A surface that mixes acidic side chains, exposed backbone and nonpolar patches poses a chemical problem: a binder must cover the greasy parts while compensating each polar group for the water it displaces. Here that surface belonged to ThiS, a bacterial sulfur carrier in thiamine biosynthesis, and the binder was a nanobody. All structures and binding outcomes below were predicted by computation, and none was measured.

Target sequence: MNNMNTAPQDTIQVNGHPVPLTEGLSVADAVADLTGRDITAAGRAADGRPLGIAVALDHAVVPRSRWSDTLLEANQTVEIVTAVQGG

Starting nanobody: QVQLQQSGGGLVQAGGSLRLSCAASGRNLRRVNMGWFRQAPGKEREFVGGILGSDGSTTYADSVRGRFTISRDDAKATVYLQMNSLKPEDTAVYYCATRPGFTINESESFYSIWGQGTQVTVSS

Computed backbone of the complex, before any changes:
Amino acid sequence: MNNMNTAPQDTIQVNGHPVPLTEGLSVADAVADLTGRDITAAGRAADGRPLGIAVALDHAVVPRSRWSDTLLEANQTVEIVTAVQGG
Amino acid sequence: QVQLQQSGGGLVQAGGSLRLSCAASGRNLRRVNMGWFRQAPGKEREFVGGILGSDGSTTYADSVRGRFTISRDDAKATVYLQMNSLKPEDTAVYYCATRPGFTINESESFYSIWGQGTQVTVSS
């Protein structure tokens, strides 16, 4: 009989902390959860204020326009860091 | 194709109870987070409560805490909203929705898949 072992829940790393990987989790979703900011499909704060952050996925920058279209996969690392304004 | 199917609802007198259902057929509820929202006539849609997929923990808006309970049946892929001690102020269309994040979020903008809505009317 196939025994359902207690396989670990799939996770990702967000700023060094493991979190559960959920169905359809995007970079935009991770940013929203970490910052507490409403994030639009274009990767902008819904309140119109600058976000001041940059995102790397597995050490590669994810441009803001791709946050909502970039889905996360098990064992990936998301780093959300302060970005230079205007740069 | 409908991904969230709501049922339950209807007319009930104040003090009564109703249970709303939100079926997410074919989905693993441990991999999604579910929220309940409501919209009264002439008002903005507001958060009611939610359940986190990973551990089943729940969060409620202050206006319903202690009266509403969210539960789920993983085998049926269904989330429930048990509404007790209903008040006329609870009259609204109730919606279930899912979000992929790793927290329960009270802002509707973080939810991507929505049920069709279920009317709840509480008479005095």

Numbering runs sequentially along each chain, not by an antibody scheme. Each mutant was made by editing the template, meaning the best nanobody so far.

## Mutant 1: P100→A + S107→E

In the binder's CDR3 loop, P100 lay against target L25 and D29 and made a backbone hydrogen bond to T22. Binder S107 had no steady partner.

The mutant underperformed in silico and was dropped. It could not be placed reliably on ThiS. Proline's rigid ring may have helped shape the loop, but neither edit was tested alone.

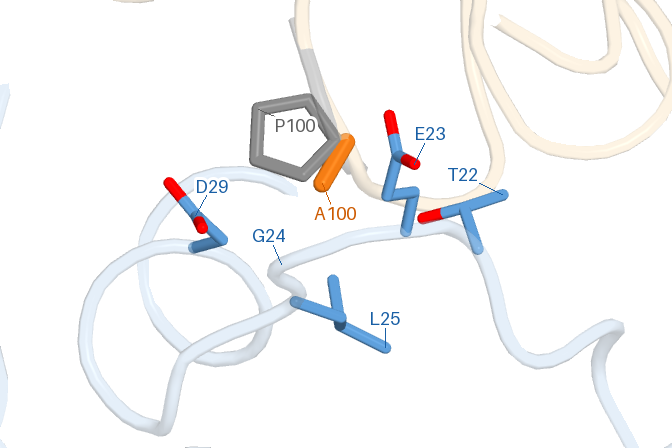
P100→A overlaid on the template's pose, with the old side chain gray, the new one orange and target T22, E23, G24, L25 and D29 blue. The close-ups each come from a single predicted structure, whose polar contacts are dashed; the text follows the consensus of the predictions, so the two can differ.

## Mutant 2: R99→L + S107→G

R99 in CDR3 formed a salt bridge with target D33, whereas binder S107 made no lasting contact.

Computed binding went down, and the template stayed. No dependable pose emerged. Leucine cannot pair with a carboxylate, a plausible cause, although the glycine may also have loosened the loop.

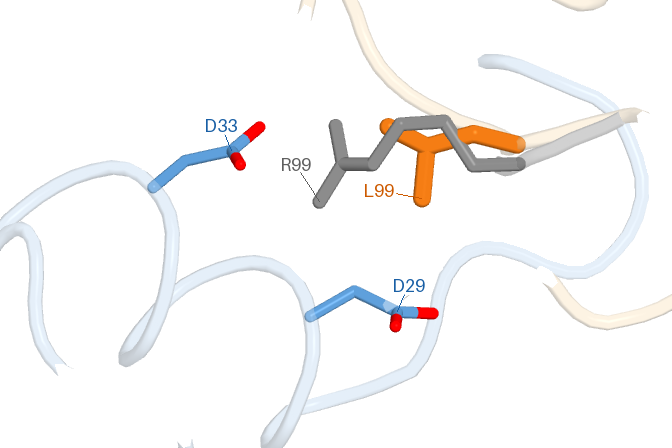
R99→L overlaid on the template's pose, beside target D29 and D33.

## Mutant 3: N105→R

N105, a short neutral residue in CDR3, had no consistent contact with ThiS.

This mutant outperformed the start in silico and became the template. R105 formed salt bridges with target D33 and D38 and hydrogen bonds to the backbone of A32 and R37, while binder F110 lost its packing on R37. Arginine probably suited this spot because its long chain ends in a charged group that donates hydrogen bonds in several directions.

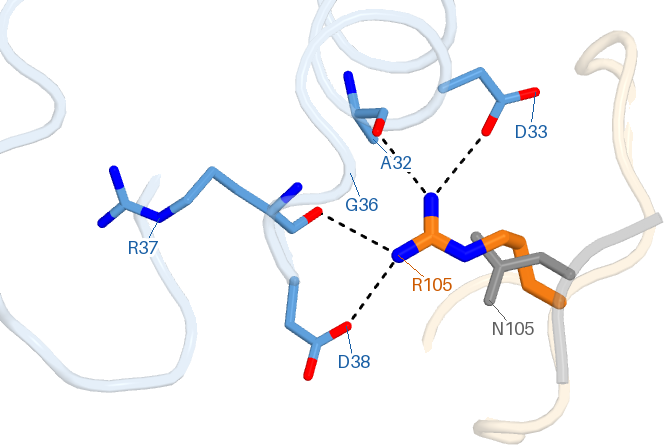
N105→R with target A32, D33, G36, R37 and D38.

## Mutant 4: R31→L

R31 in CDR1 made a salt bridge with target D10, rested against E23 and shared a backbone-to-backbone hydrogen bond with it.

Computed binding was essentially unchanged, so the edit was not kept. L31 retained the backbone bond and packed against target Q9, and binder F102 gained contact with target P20. The new packing may have offset the lost salt bridge.

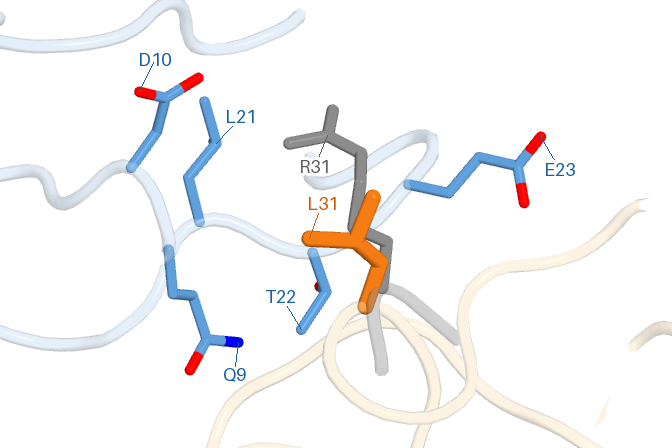
R31→L with target Q9, D10 and E23.

## Mutant 5: R30→L

The neighboring CDR1 residue, R30, only grazed target Q9.

With leucine there, computed binding went down sharply, and the edit was discarded. The prediction no longer settled on a pose. So faint a contact does not explain the loss, which shows that a residue can matter while hardly meeting the target.

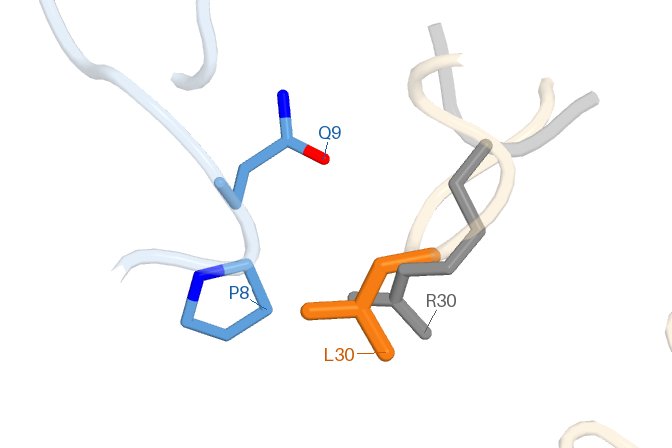
R30→L near target P8 and Q9.

## Mutant 6: F102→W

F102 in CDR3 sat against target V19, A30 and D33, with a backbone hydrogen bond to D33.

Tryptophan outperformed phenylalanine in silico and was carried forward. W102 preserved those contacts and also reached target V14, P20 and L25. The larger indole ring likely covered this nonpolar patch more completely, shielding more of it from water.

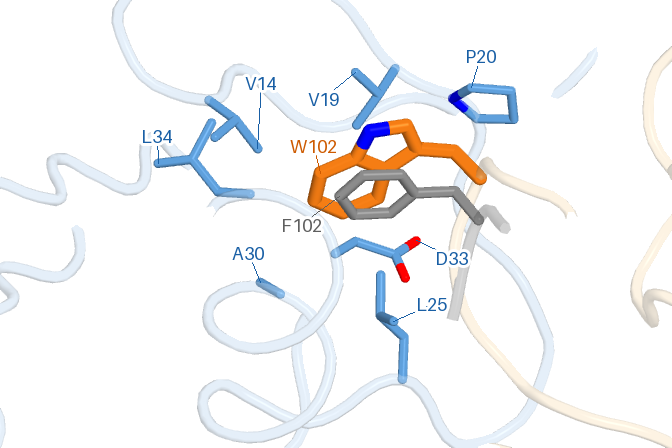
F102→W among target V14, V19, P20, L25, A30 and D33.

## Mutant 7: S109→T

In the template, S109 of CDR3 hydrogen-bonded to target D38.

The mutant performed about equally in silico, and serine stayed. T109 made the same bond. Both residues carry a hydroxyl, and the extra methyl group apparently mattered little.

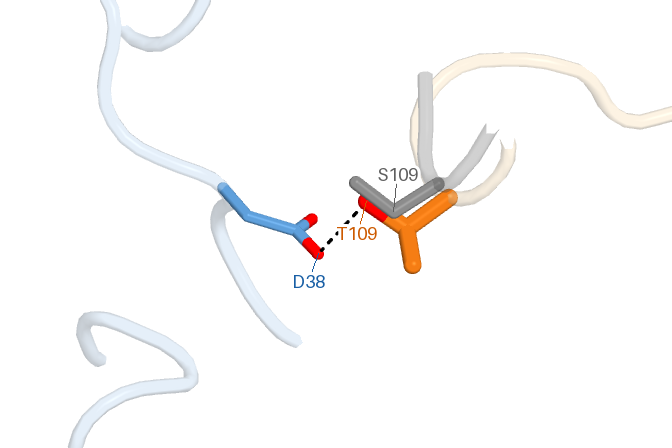
S109→T beside target D38.

## Mutant 8: R30→H + G101→H

Binder R30 brushed target Q9, while G101 in CDR3 hydrogen-bonded through its backbone to target T22.

The pair underperformed badly in silico and was set aside. No trustworthy complex was predicted. A ring in place of glycine could have crowded the loop, but R30 had already proved sensitive, so either edit or both could have been responsible.

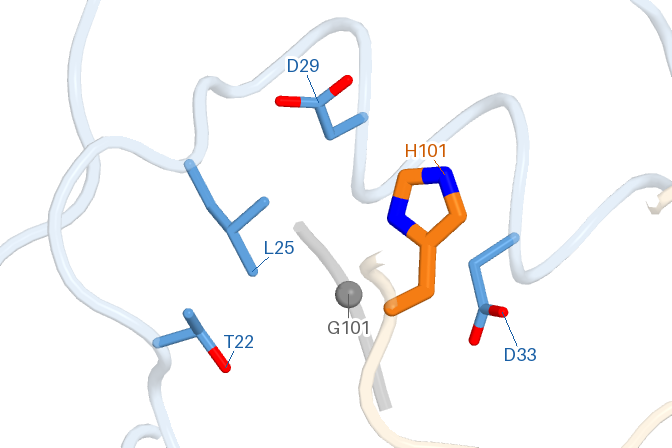
G101→H with target T22, L25, D29 and D33.

## Mutant 9: T103→I

T103 in CDR3 leaned on target D33 and hydrogen-bonded to it through both backbone and side chain.

Computed binding held roughly level, leaving the template as it was. I103 kept the packing without the hydrogen bonds. Those bonds may have contributed little overall, as often happens when they merely replace bonds to water.

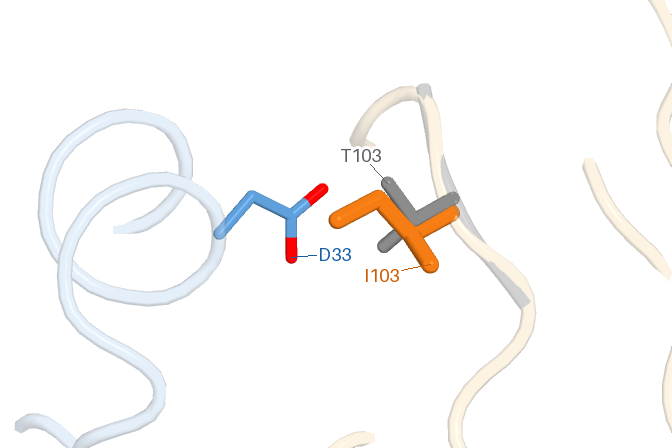
T103→I beside target D33.

## Mutant 10: R31→L + F110→L

Binder R31 had its salt bridge to target D10 and its backbone bond to E23. F110 in CDR3 lay across target A32, R37 and D38.

Computed binding went up, and both edits entered the template. L31 kept the backbone bond and packed against target Q9 and E23, while L110 touched only D38. Binder R105 gained packing on target G36, and binder S107 a hydrogen bond to D38. Since R31→L alone had been neutral in an earlier template, the smaller residue at 110 may have let its neighbors settle closer, but F110→L was never isolated.

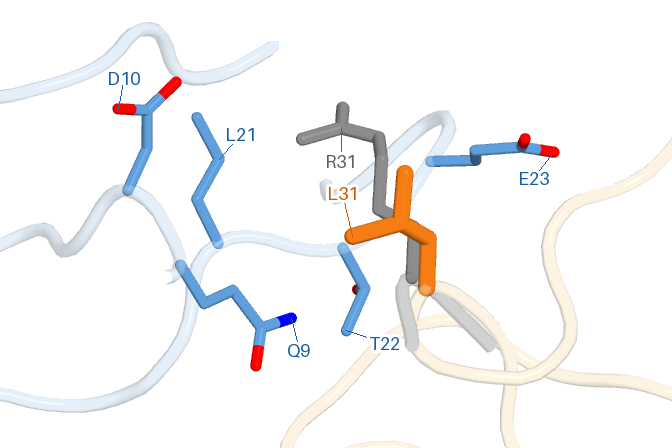
R31→L with target Q9, D10, L21, T22 and E23.

## Mutant 11: S107→T

S107 in CDR3 now offered a hydrogen bond to target D38.

Threonine underperformed serine in silico and was not adopted. T107 kept the bond and added packing against D38. Farther away, binder W102 exchanged target V14 for I12 and L34 and bonded to the backbone of P20, while S54 in CDR2 lost touch with P20. The branched side chain may have shifted the binder's seating, though these contacts do not clearly explain the decline.

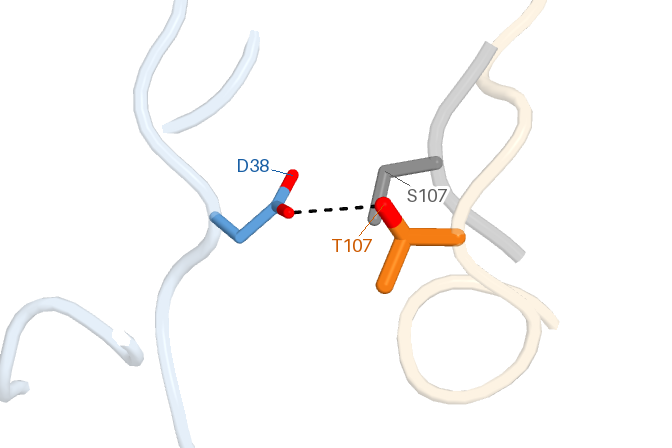
S107→T beside target D38.

## Mutant 12: R105→Q

Binder R105 paired with target D33 and D38, bonded to the backbone of A32, G36 and R37, and rested on G36.

Computed binding went down steeply, so arginine remained. Q105 only skimmed D33. Binder V32 also lost contact with target E23, although W102 gained target L34. Glutamine can donate hydrogen bonds but, like the original asparagine, is neutral and shorter, suggesting that this position needed charge and reach.

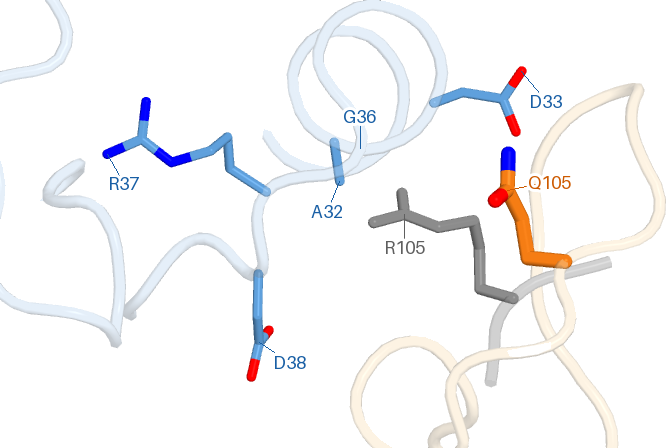
R105→Q with target A32, D33, G36, R37 and D38.

## Mutant 13: V32→Y + S112→K

V32 in CDR1 packed against target E23, and S112 in CDR3 had no stable partner.

Together the edits outperformed the template in silico, and both were retained. Y32 still lay against E23, and K112 formed a salt bridge with target D29. E23 meanwhile lost its salt bridge with binder R27 and its packing with binder L31. The new charge pair is a plausible source of the gain, but its share cannot be separated from the tyrosine's.

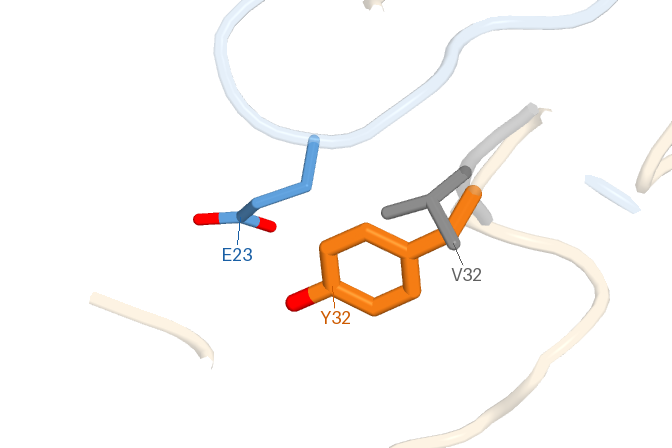
V32→Y beside target E23.

## Mutant 14: L31→Q + G101→T

Both binder residues made backbone hydrogen bonds, L31 to target E23 and G101 to target T22.

In silico, the mutant underperformed by a wide margin and was dropped. Its position on ThiS was uncertain. Position 31 had accepted both arginine and leucine, so suspicion fell more on replacing the glycine, though this pair could not settle it.

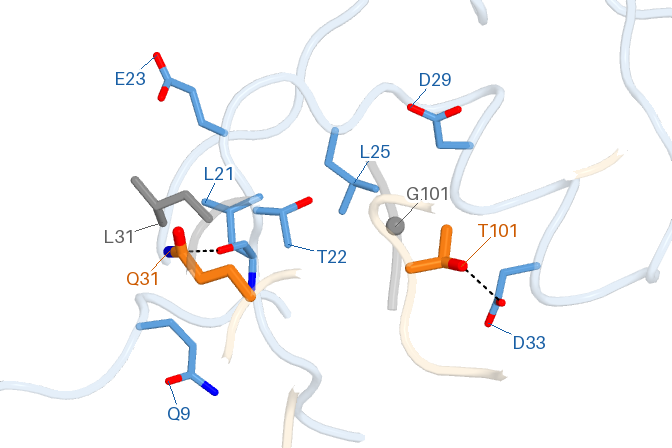
L31→Q + G101→T with target Q9, T22, E23, L25, D29 and D33.

## Mutant 15: G101→A

This edit added just a methyl group to binder G101, whose backbone bonded to target T22.

Computed binding went far down, and the template kept its glycine. No reliable pose was found. Glycine fits tight spaces and adopts backbone angles that other residues resist, and either property could have been needed here.

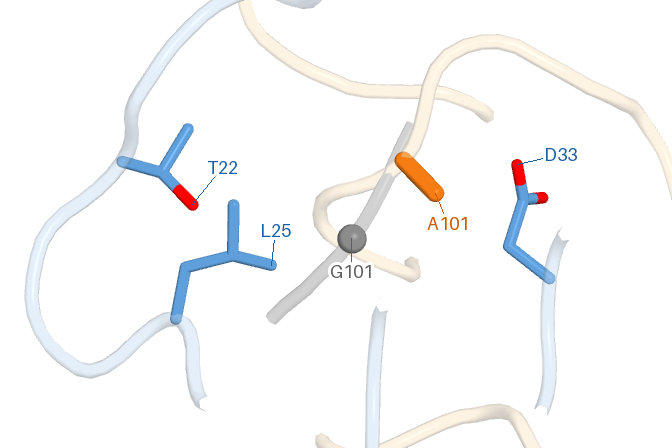
G101→A with target T22, L25 and D33.

## Mutant 16: R30→I

In this template, R30 of CDR1 made a backbone hydrogen bond to target Q9.

Isoleucine underperformed severely in silico and was rejected. Like leucine before it, it gave no convincing complex. A backbone contact does not by itself explain a side-chain preference, but perhaps nonpolar replacements changed how CDR1 folded.

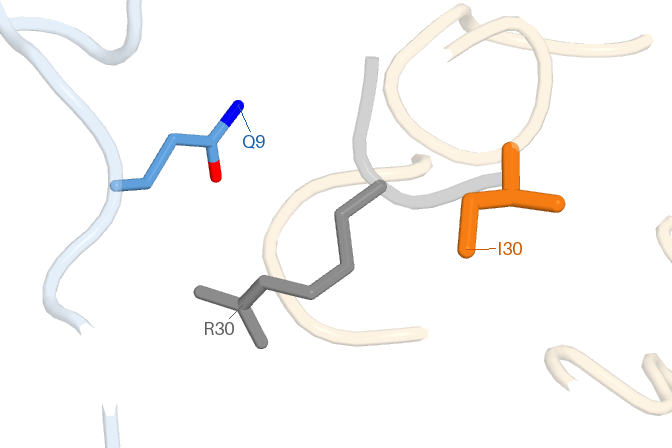
R30→I overlaid on the template's pose, near target Q9.

## Mutant 17: G101→N

Asparagine replaced binder G101, the backbone partner of target T22.

Computed binding went down heavily, and the template stood. The binder could not be positioned with confidence. Asparagine tolerates some glycine-like backbone angles, so this result, alongside alanine's, hinted that there was no room for a side chain.

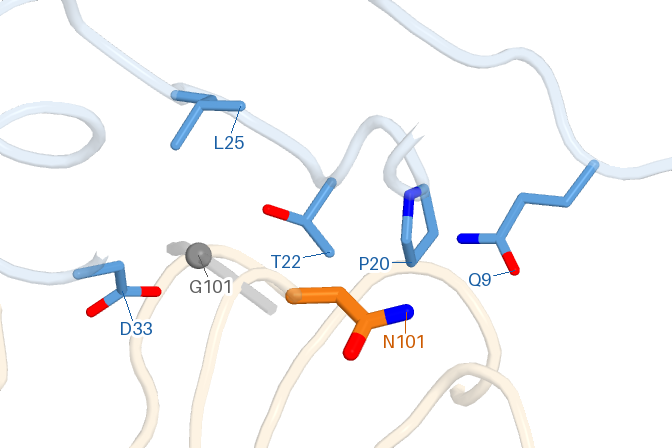
G101→N overlaid on the template's pose, with target Q9, P20, T22, L25 and D33.

## The design and its interface

The best design was mutant 13, which far outperformed the start in silico and had a confidently predicted interface. It carried R31→L + V32→Y + F102→W + N105→R + F110→L + S112→K.

Final sequence: QVQLQQSGGGLVQAGGSLRLSCAASGRNLRLYNMGWFRQAPGKEREFVGGILGSDGSTTYADSVRGRFTISRDDAKATVYLQMNSLKPEDTAVYYCATRPGWTIRESESLYKIWGQGTQVTVSS

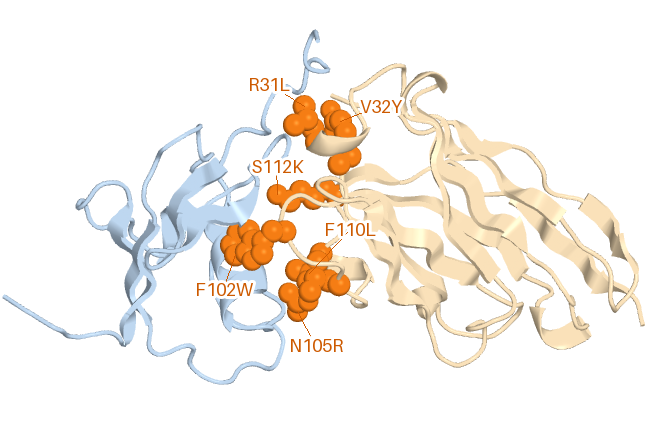
The whole final complex, with ThiS pale blue, the nanobody pale orange and side chains that differ from the start as orange spheres.

The predictions favored a CDR3 that combined a large aromatic ring with well-placed positive charge. The clearest evidence was for tryptophan at 102, covering target V14, V19, P20 and A30, and arginine at 105, reaching target D33, D38 and the nearby backbone. Binder R99 and K112 added salt bridges to target D33 and D29, respectively, and binder P100 packed against target G24, L25 and D29. These three, like Y32 and L110, were tested only in paired edits, so their individual worth was less certain.

The predictions also favored keeping glycine at binder position 101, arginine at 30 and serine rather than threonine at 107, while 31, 103 and 109 each tolerated a substitution. The changes to avoid, by computed binding, were a side chain at 101, a nonpolar replacement at 30 and a shorter, neutral residue at 105.